# Substitutions in a minibinder against a cyanobacterial IS200/IS605 transposase

A tyrosine in a loop of the target offered the binder both its side chain for packing and its backbone for hydrogen bonding. The target was an IS200/IS605 family transposase from Cyanophyceae, possibly a single domain of it, and the binder was a 90-residue minibinder. Nothing was tested at the bench, and all structures and binding effects came from computation.

Target sequence: MYPNKGYRAVYSLKFHLVLVTKDFCKIIDPEMLERLHAIMASICEKWECSLEQFSGDDNHVYLLINFSPEVQLSKFINNLKTVSSRLIRKEFQACIAPPCENSFWHGTYYITTCNGLSVEQLNQYVAQHDIPPTTQGLKTW

Starting binder: SLREEIKEEVREAVEIVLLIMEVERRASGESASALILLEGSGFAEVIRLYKEAKKIDDDDEEKLRKILKEIEEEVRGLEIFYRVLKRVLQ

Predicted starting complex, target first:
Amino acid sequence: MYPNKGYRAVYSLKFHLVLVTKDFCKIIDPEMLERLHAIMASICEKWECSLEQFSGDDNHVYLLINFSPEVQLSKFINNLKTVSSRLIRKEFQACIAPPCENSFWHGTYYITTCNGLSVEQLNQYVAQHDIPPTTQGLKTW
Amino acid sequence: SLREEIKEEVREAVEIVLLIMEVERRASGESASALILLEGSGFAEVIRLYKEAKKIDDDDEEKLRKILKEIEEEVRGLEIFYRVLKRVLQ
């Protein structure tokens, strides 16, 4: 129990992370997913973070991670990818086929949290890169 | 042209990011994440690739086609991310 939860709850930072398999290969089965869950939870604990939610499908995993403000997120996420890739490829070697033999994960990752850009800030960033601003037709995707 | 196809894929990436922002807004109130621009993320990679494409001559179709394919991969990843967030935040 946290008797001063109001002050310490100010530090409750979370991010949503999706990792995708190399070339979107559909290689994750339920046994592999269970093992990835355990691996990711262990890495989070070593970084003094915690894995709050974990799920996945045949070509991706989703993580909800509580992290502390001192964590350098790029380094943490790269460590999650590198360690989990190495362990899962070693332990499931018979199931791993090209292109995933040398890298289990797609090179980039997909991340967000609730502290954010406004639509105006995103449009300004996009305009700085000479990309036309978006329209209200987005929902027709 | 390859350059127009690249522009269209970058626009698609931005449109998916706006859909992600809408899912987050419904779930948590008002904000999308500055983390979507974090180095190594898929959207940051789209922007990097677009900047790289601007330096490439229109005649160098091999390089432009490689960049287009890489951006298309990031758009596919962003689509997965959107669908996952939509599911987990409902």
């Amino acid at each position: 129990m946290y008797p001063n939860k109001g002050y310490r709850a100010v530090y409750s930072l979370k991010f949503h992370l999706v990792l995708v398999t190399k070339d979107f290969c559909k290689i994750i089965d339920p046994e592999m997913l269970e093992r990835l869950h355990a691996i990711m939870a262990s890495i989070c604990e070593k970084w003094e973070c915690s894995l709050e939610q974990f799920s996945g499908d045949d070509n991706h995993v989703y993580l909800l991670i509580n992290f502390s403000p001192e964590v350098q997120l790029s380094k943490f996420i790269n460590n999650l990818k590198t360690v989990s890739s190495r362990l899962i490829r070693k332990e499931f070697q018979a199931c791993i086929a090209p292109p995933c033999e040398n890298s289990f994960w797609h090179g980039t990752y997909y991340i967000t949290t609730c502290n954010g850009l406004s639509v105006e800030q995103l449009n300004q960033y996009v305009a700085q890169h000479d990309i036309p601003p978006t329209t209200q037709g987005l929902k027709t995707w | 042209s390859l350059r127009e196809e690249i522009k269209e894929e970058v626009r698609e990436a931005v449109e998916i990011v706006l859909l992600i922002m809408e899912v987050e807004r419904r779930a948590s109130g008002e904000s999308a994440s500055a983390l979507i621009l974090l180095e190594g993320s898929g959207f940051a990679e789209v922007i990097r690739l677009y900047k790289e494409a601007k330096k490439i001559d229109d005649d160098d179709e091999e390089k432009l086609r490689k960049i287009l394919k890489e951006i298309e991969e990031e758009v596919r990843g962003l689509e997965i991310f959107y669908r996952v967030l939509k599911r987990v935040l409902q």

The tyrosine was target Tyr109, whose backbone paired with binder Gly40 and Gly42. The binder's first two helices lay against the target helix bearing Leu122, Tyr125 and Val126, and the loop between them ran along target Tyr109 to Thr113. The third helix covered strand residues including target His16, Val18, His60 and Tyr62. Each variant was compared with its parent, the best design up to that point.

## 1. E12N

The E12N substitution in the first helix left predicted binding essentially unchanged. Neither glutamate nor asparagine touched the target consistently, which probably made the charge dispensable. Binder Phe43 lost contact with target Leu122 at no evident cost. The starting design remained the parent.

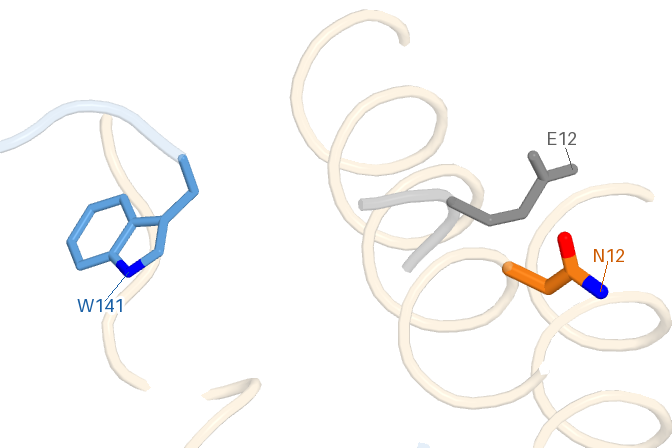
E12N near target Trp141, with the old side chain in gray, the new one in orange and target residues in blue. Throughout, dashed lines are the polar contacts of just the one model drawn; the text follows the consensus of the predictions, so the two can differ.

## 2. S33L and I80L

Combining S33L in the loop with I80L in the third helix gave a variant that ranked worse. Binder Ser33 had hydrogen-bonded to the backbone of target Thr113, whereas leucine, lacking a hydroxyl, lay against target Leu117 and Leu122. The backbone bond between binder Ala32 and target Leu117 also disappeared.

Binder Ile80 had touched target Val20, Phe24 and His60, but Leu80 kept only His60. Leucine branches farther from the backbone and may have fitted this patch less well, although either substitution could have caused the decline. Neither was kept.

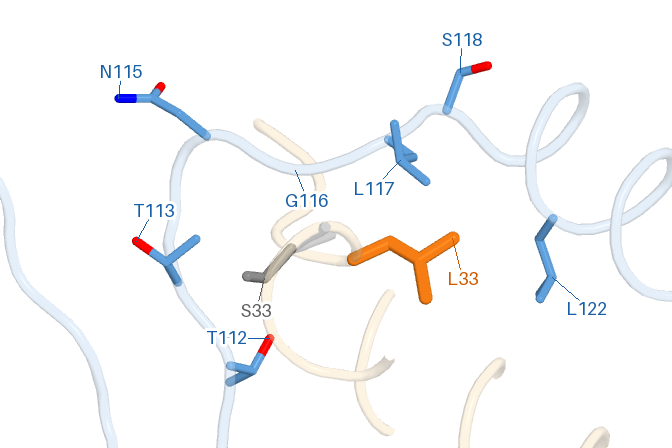
S33L beside target Thr113, Leu117 and Leu122.

## 3. E15S

Predicted affinity increased with E15S in the first helix. The binder's glutamate had rested against target Thr134 and Leu138, while serine made no lasting contact. The gain may therefore have come from removing a poorly placed charge, since a carboxylate is costly to shield from water without a polar partner. This variant became the parent.

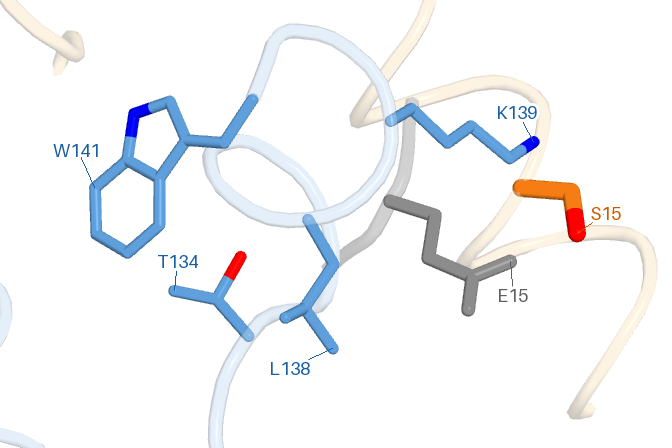
E15S with target Thr134, Leu138, Lys139 and Trp141.

## 4. I36F

The loop substitution I36F ranked about level with the parent. Binder Ile36 had only grazed target Ile111, and the larger phenylalanine settled against target Thr112. Binder Arg11 also reached target Thr134, and binder Lys51 formed a hydrogen bond to target His129. These additions brought no net advantage, and the substitution was dropped.

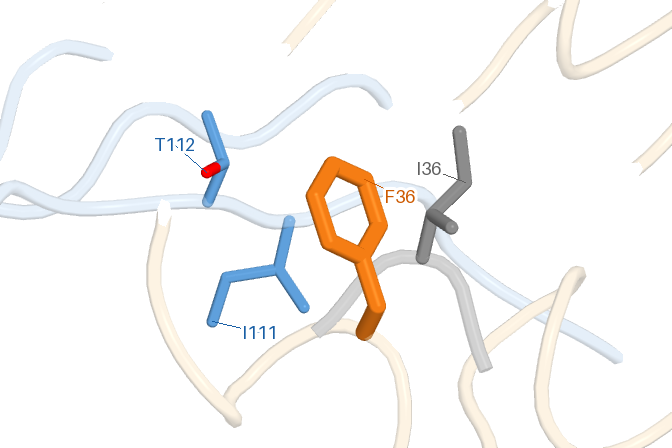
I36F next to target Ile111 and Thr112.

## 5. E30K and G42Q

E30K in the loop and G42Q in the second helix were together disfavored by the calculation. Binder Glu30 had lain against target Asn115, whereas lysine merely brushed target Cys114. Binder Gln42 preserved the backbone bond to target Tyr109, met target Tyr110 and hydrogen-bonded to the backbone of target Ile111.

However, binder Leu38 lost target Ile111, and binder Ile80 lost target Val20. A side chain in place of glycine may have disturbed nearby packing, but its effect could not be separated from the charge reversal. The parent was retained.

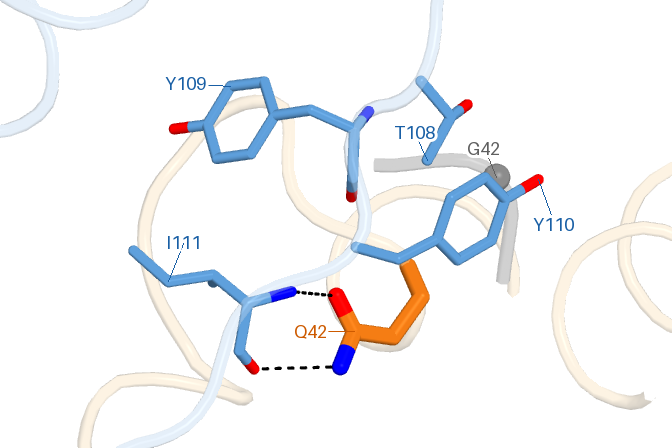
G42Q among target Thr108, Tyr109, Tyr110 and Ile111.

## 6. L19A

With L19A in the first helix, predicted binding was weaker. Binder Leu19 had no persistent target contact in the parent, yet alanine touched target Trp141, as did binder Glu12. Binder Lys7 also gained target Pro132. These contacts did not explain the decline, and Leu19 stayed.

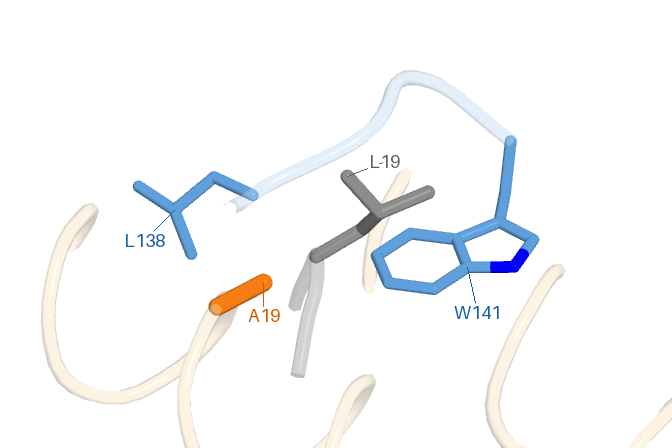
L19A near target Leu138 and Trp141.

## 7. E74F

The E74F variant, altered in the third helix, ranked far worse. Binder Glu74 had formed hydrogen bonds with target His106, Thr108 and Tyr110. Phenylalanine lay against His106 and Thr108 but could bond only through its backbone, to Tyr110.

Nearby, binder Gly40 lost its backbone pairing with target Tyr109 and bonded to target Thr108 instead, while binder Glu45 lost contact with Thr108. A bulky nonpolar ring appeared unsuited to this polar cluster and probably displaced its neighbors. The variant was discarded.

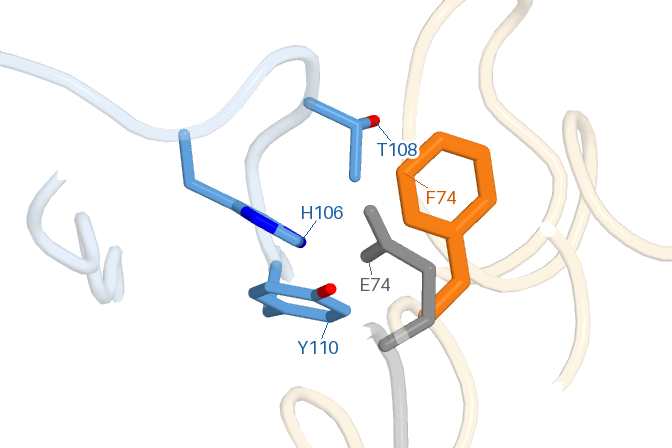
E74F facing target His106, Thr108 and Tyr110.

## 8. L18W and L78K

L18W in the first helix, paired with L78K in the third, was far inferior by the score. In the parent, binder Leu18 had lightly touched target Thr134, and binder Leu78 had rested on target Tyr110. The variant could not be placed reliably on the target, so its contacts were unknown. Crowding by tryptophan and a charge against the tyrosine ring were both plausible causes, but neither was isolated. Both leucines were kept.

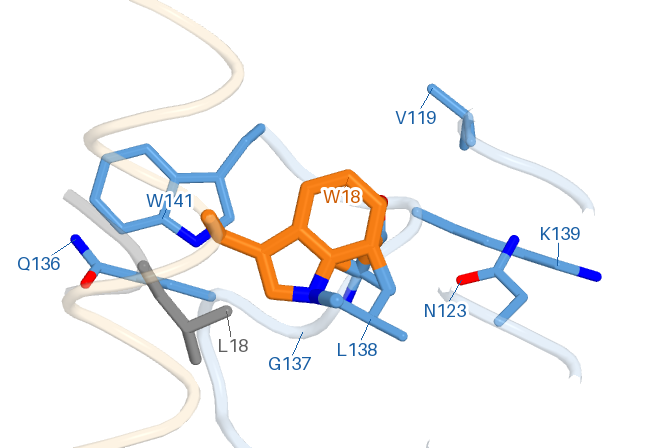
L18W with target Val119, Asn123, Leu138 and Trp141.

## 9. E74R

Predicted affinity decreased with E74R in the third helix. Arginine kept a hydrogen bond to target Thr108 and bonded to target Tyr110 through its backbone, but the glutamate's bond to target His106 was gone. As with phenylalanine, binder Gly40 lost its pairing with target Tyr109, and here binder Ile80 also lost target Val20.

Arginine's side chain is long and donates hydrogen bonds, so the result suggested that the site preferred a shorter side chain able to accept them. The parent was unchanged.

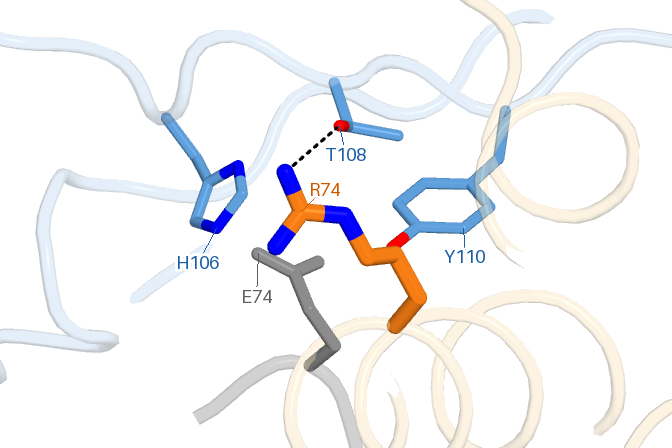
E74R facing target His106, Thr108 and Tyr110.

## 10. E30N and I80H

Introducing E30N in the loop and I80H in the third helix made predicted binding much weaker. Binder Asn30 gave up the glutamate's contact with target Asn115. Binder His80 stayed against target His60 and hydrogen-bonded to target Asn59, but lost target Val20 and Phe24, as leucine had.

The new polar bond may have been a poor exchange for hydrophobic packing. Positions 30 and 80 were each changed only alongside another substitution, however, so responsibility remained uncertain. The pair was not adopted.

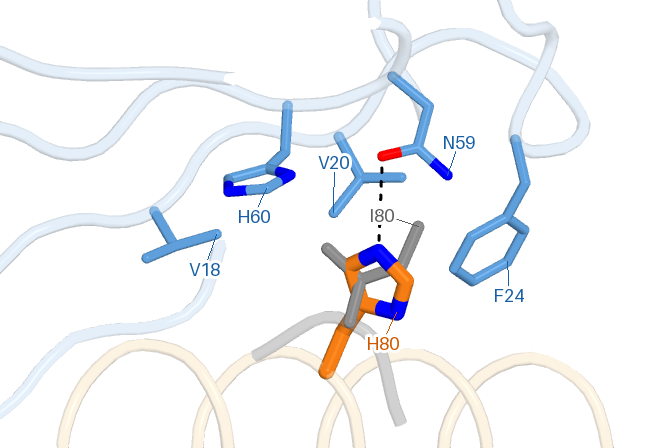
I80H among target Val18, Val20, Phe24, Asn59 and His60.

## 11. E24M

The calculation favored E24M in the first helix. Both glutamate and methionine lay against target Thr112, so the contact partner did not change. The glutamate's hydrogen bond to Thr112, present in the starting design, was absent in the parent. Methionine plausibly supplied similar packing without burying an unpaired charge. This variant, carrying E15S and E24M, became the parent.

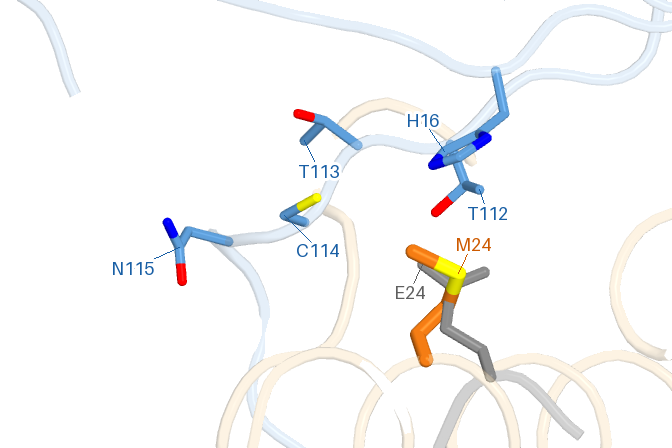
E24M with target His16, Thr112, Thr113 and Cys114.

## 12. I36F

On the new parent, I36F again made no appreciable difference to the ranking. Isoleucine and phenylalanine both only skimmed target Ile111 and Thr112, suggesting that extra bulk at this loop position found little to grip. Binder Ile36 was retained.

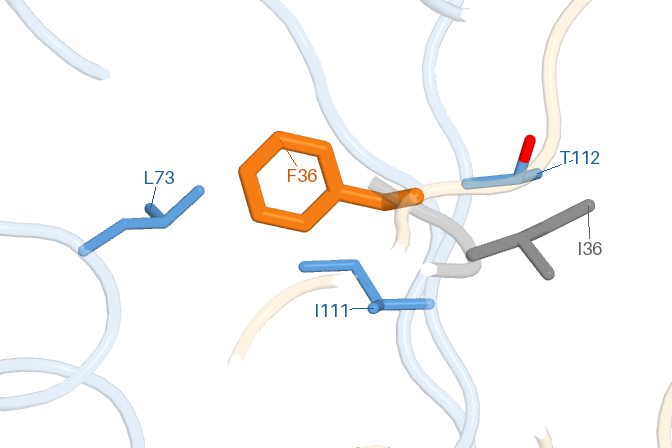
I36F near target Leu73, Ile111 and Thr112.

## 13. K7R and L85I

K7R in the first helix and L85I in the third left predicted affinity about the same. Binder Arg7 touched target Pro132 as lysine had, and binder Ile85 kept the leucine's contact with target His16, consistent with the conservative chemistry of both changes. Binder Glu73 lost target Phe24 and binder Leu89 lost target His16 without an apparent penalty. Neither substitution was carried forward.

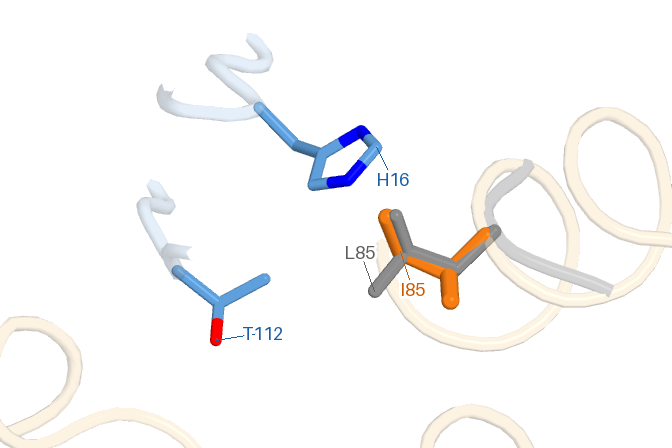
L85I beside target His16 and Thr112.

## 14. A34G and L35P

The adjacent loop substitutions A34G and L35P ranked better than the parent. Binder Ala34 had been in marginal contact with target Asn115, Gly116 and Leu117, whereas Gly34 formed a backbone hydrogen bond to target Thr112. Binder Pro35 made only light contacts, giving up the leucine's packing against target Leu73, Ile111, Thr112 and Thr113.

Binder Ile36 took over against target Ile111 and Thr113, while binder Ala32 lost its backbone bond to target Leu117. Glycine permits unusual backbone angles and proline restricts them, so together they may have reshaped the loop to follow the target more closely. Their individual contributions were unresolved, and both entered the parent.

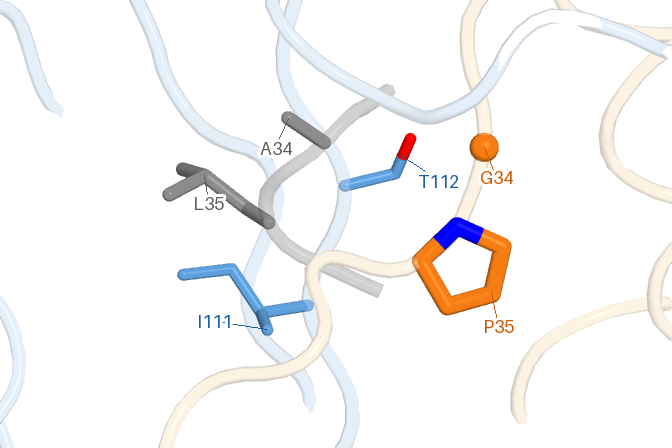
A34G and L35P beside target Ile111 and Thr112, with the old binder laid onto the new pose.

## 15. I36A and E74Q

A variant with I36A in the loop and E74Q in the third helix was comparable to the parent by the score. Binder Ala36 lost the isoleucine's packing against target Ile111 and Thr113 but kept its backbone bond to Ile111. Binder Gln74 preserved hydrogen bonds to target Thr108 and Tyr110, though not to His106.

Glutamine resembles glutamate in size and can also accept hydrogen bonds, so shape and polarity may have mattered more than charge. Offsetting effects remained possible, particularly as binder Val14 and Met21 gained contact with target Leu122. The parent stood.

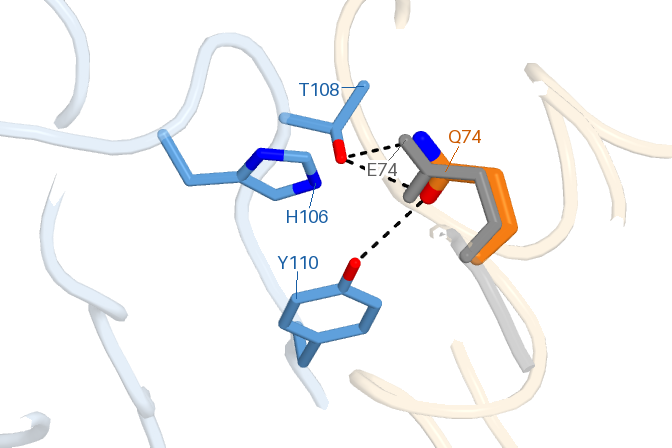
E74Q facing target His106, Thr108 and Tyr110.

## 16. E73A

Predicted binding held steady with E73A in the third helix. Binder Glu73 had rested on target Phe24, close to the like charge of target Asp23. Alanine removed that charge but only grazed target Phe24, His106 and Tyr110. Relief of repulsion may have balanced the lost packing, or both may have been minor. Glu73 was kept.

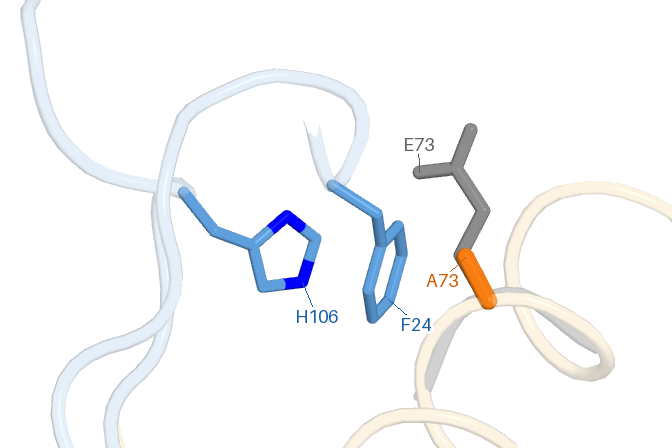
E73A near target Phe24 and His106.

## 17. S33A

The loop variant S33A ranked alongside the parent. Binder Ser33 had hydrogen-bonded to the backbone of target Thr113 and touched target Cys114, while alanine made only faint contact with target Thr113 and Leu117. The hydroxyl thus appeared dispensable in this loop, at least when the side chain stayed small. The substitution was not retained.

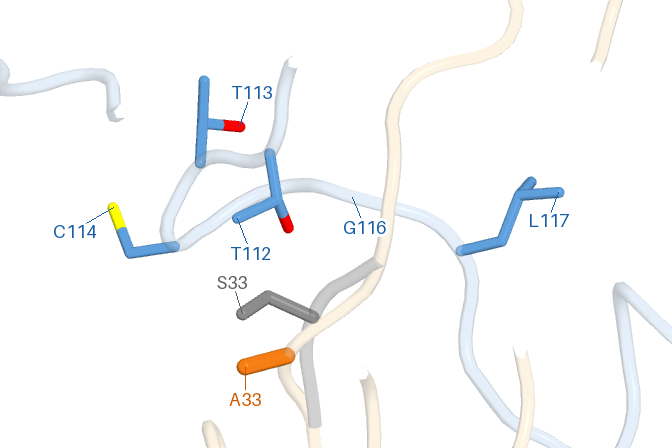
S33A with target Thr113, Cys114 and Leu117.

## 18. E39A and E45R

E39A in the loop and E45R in the second helix were together neither favored nor disfavored by the calculation. Binder Ala39 lacked the backbone bond that Glu39 had made to target Tyr109, and binder Gly34 lost its bond to target Thr112. Binder Arg45 lay against target Thr108 as glutamate had, and binder Met21 gained target Leu122. Neither negative charge seemed essential, although compensation between the changes could not be excluded. The parent was retained.

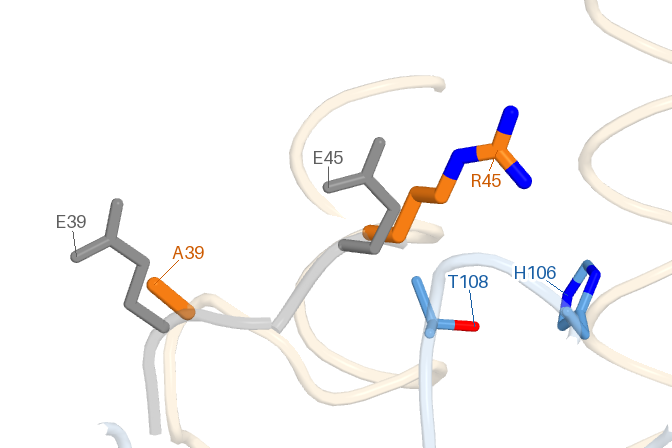
E39A and E45R near target His106 and Thr108.

## The final design and the target's preferences

The best design carried E15S, E24M, A34G and L35P. It ranked far better than the starting design, and its interface was predicted with confidence.

Final binder: SLREEIKEEVREAVSIVLLIMEVMRRASGESASGPILLEGSGFAEVIRLYKEAKKIDDDDEEKLRKILKEIEEEVRGLEIFYRVLKRVLQ

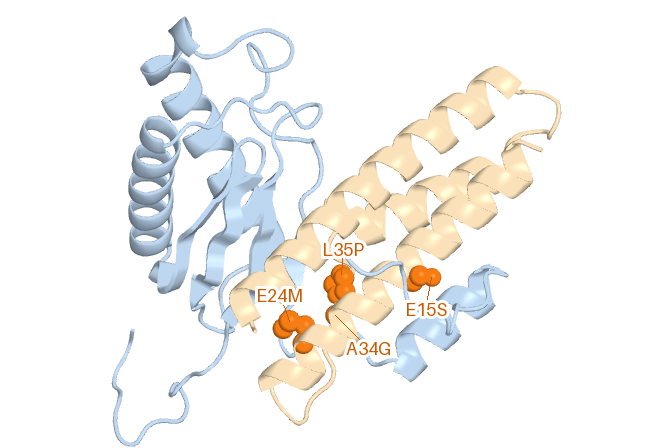
The whole final complex, with the target in pale blue, the binder in pale orange and side chains that differ from the start as orange spheres.

The predictions favored a largely hydrophobic interface held in register by backbone hydrogen bonds. Binder Val14, Val17, Leu18, Met21, Leu37, Phe43 and Ile47 covered the target surface from Leu117 to His129. Binder Leu78, Ile80, Phe81, Val84, Leu85 and Val88 covered the target's strands and neighboring loops. Most of these positions were never varied alone, so their importance was inferred from contacts.

In the loop, the calculation favored Gly34 with Pro35, in an arrangement where the backbone of binder Ile36 paired with target Ile111 and binder Gly40 and Gly42 paired with target Tyr109. In the first helix it preferred small, neutral serine at position 15 and methionine at position 24 over glutamate. Binder position 74 appeared to need a medium-sized hydrogen-bond acceptor facing target Thr108 and Tyr110, with glutamate serving well and glutamine apparently tolerated.

The predictions argued against phenylalanine or arginine at binder position 74 and against alanine at 19. Less certainly, because the changes came in pairs, they discouraged replacing binder Glu30 or Ile80, enlarging Leu18, Ser33 or Gly42, and placing a charge at Leu78.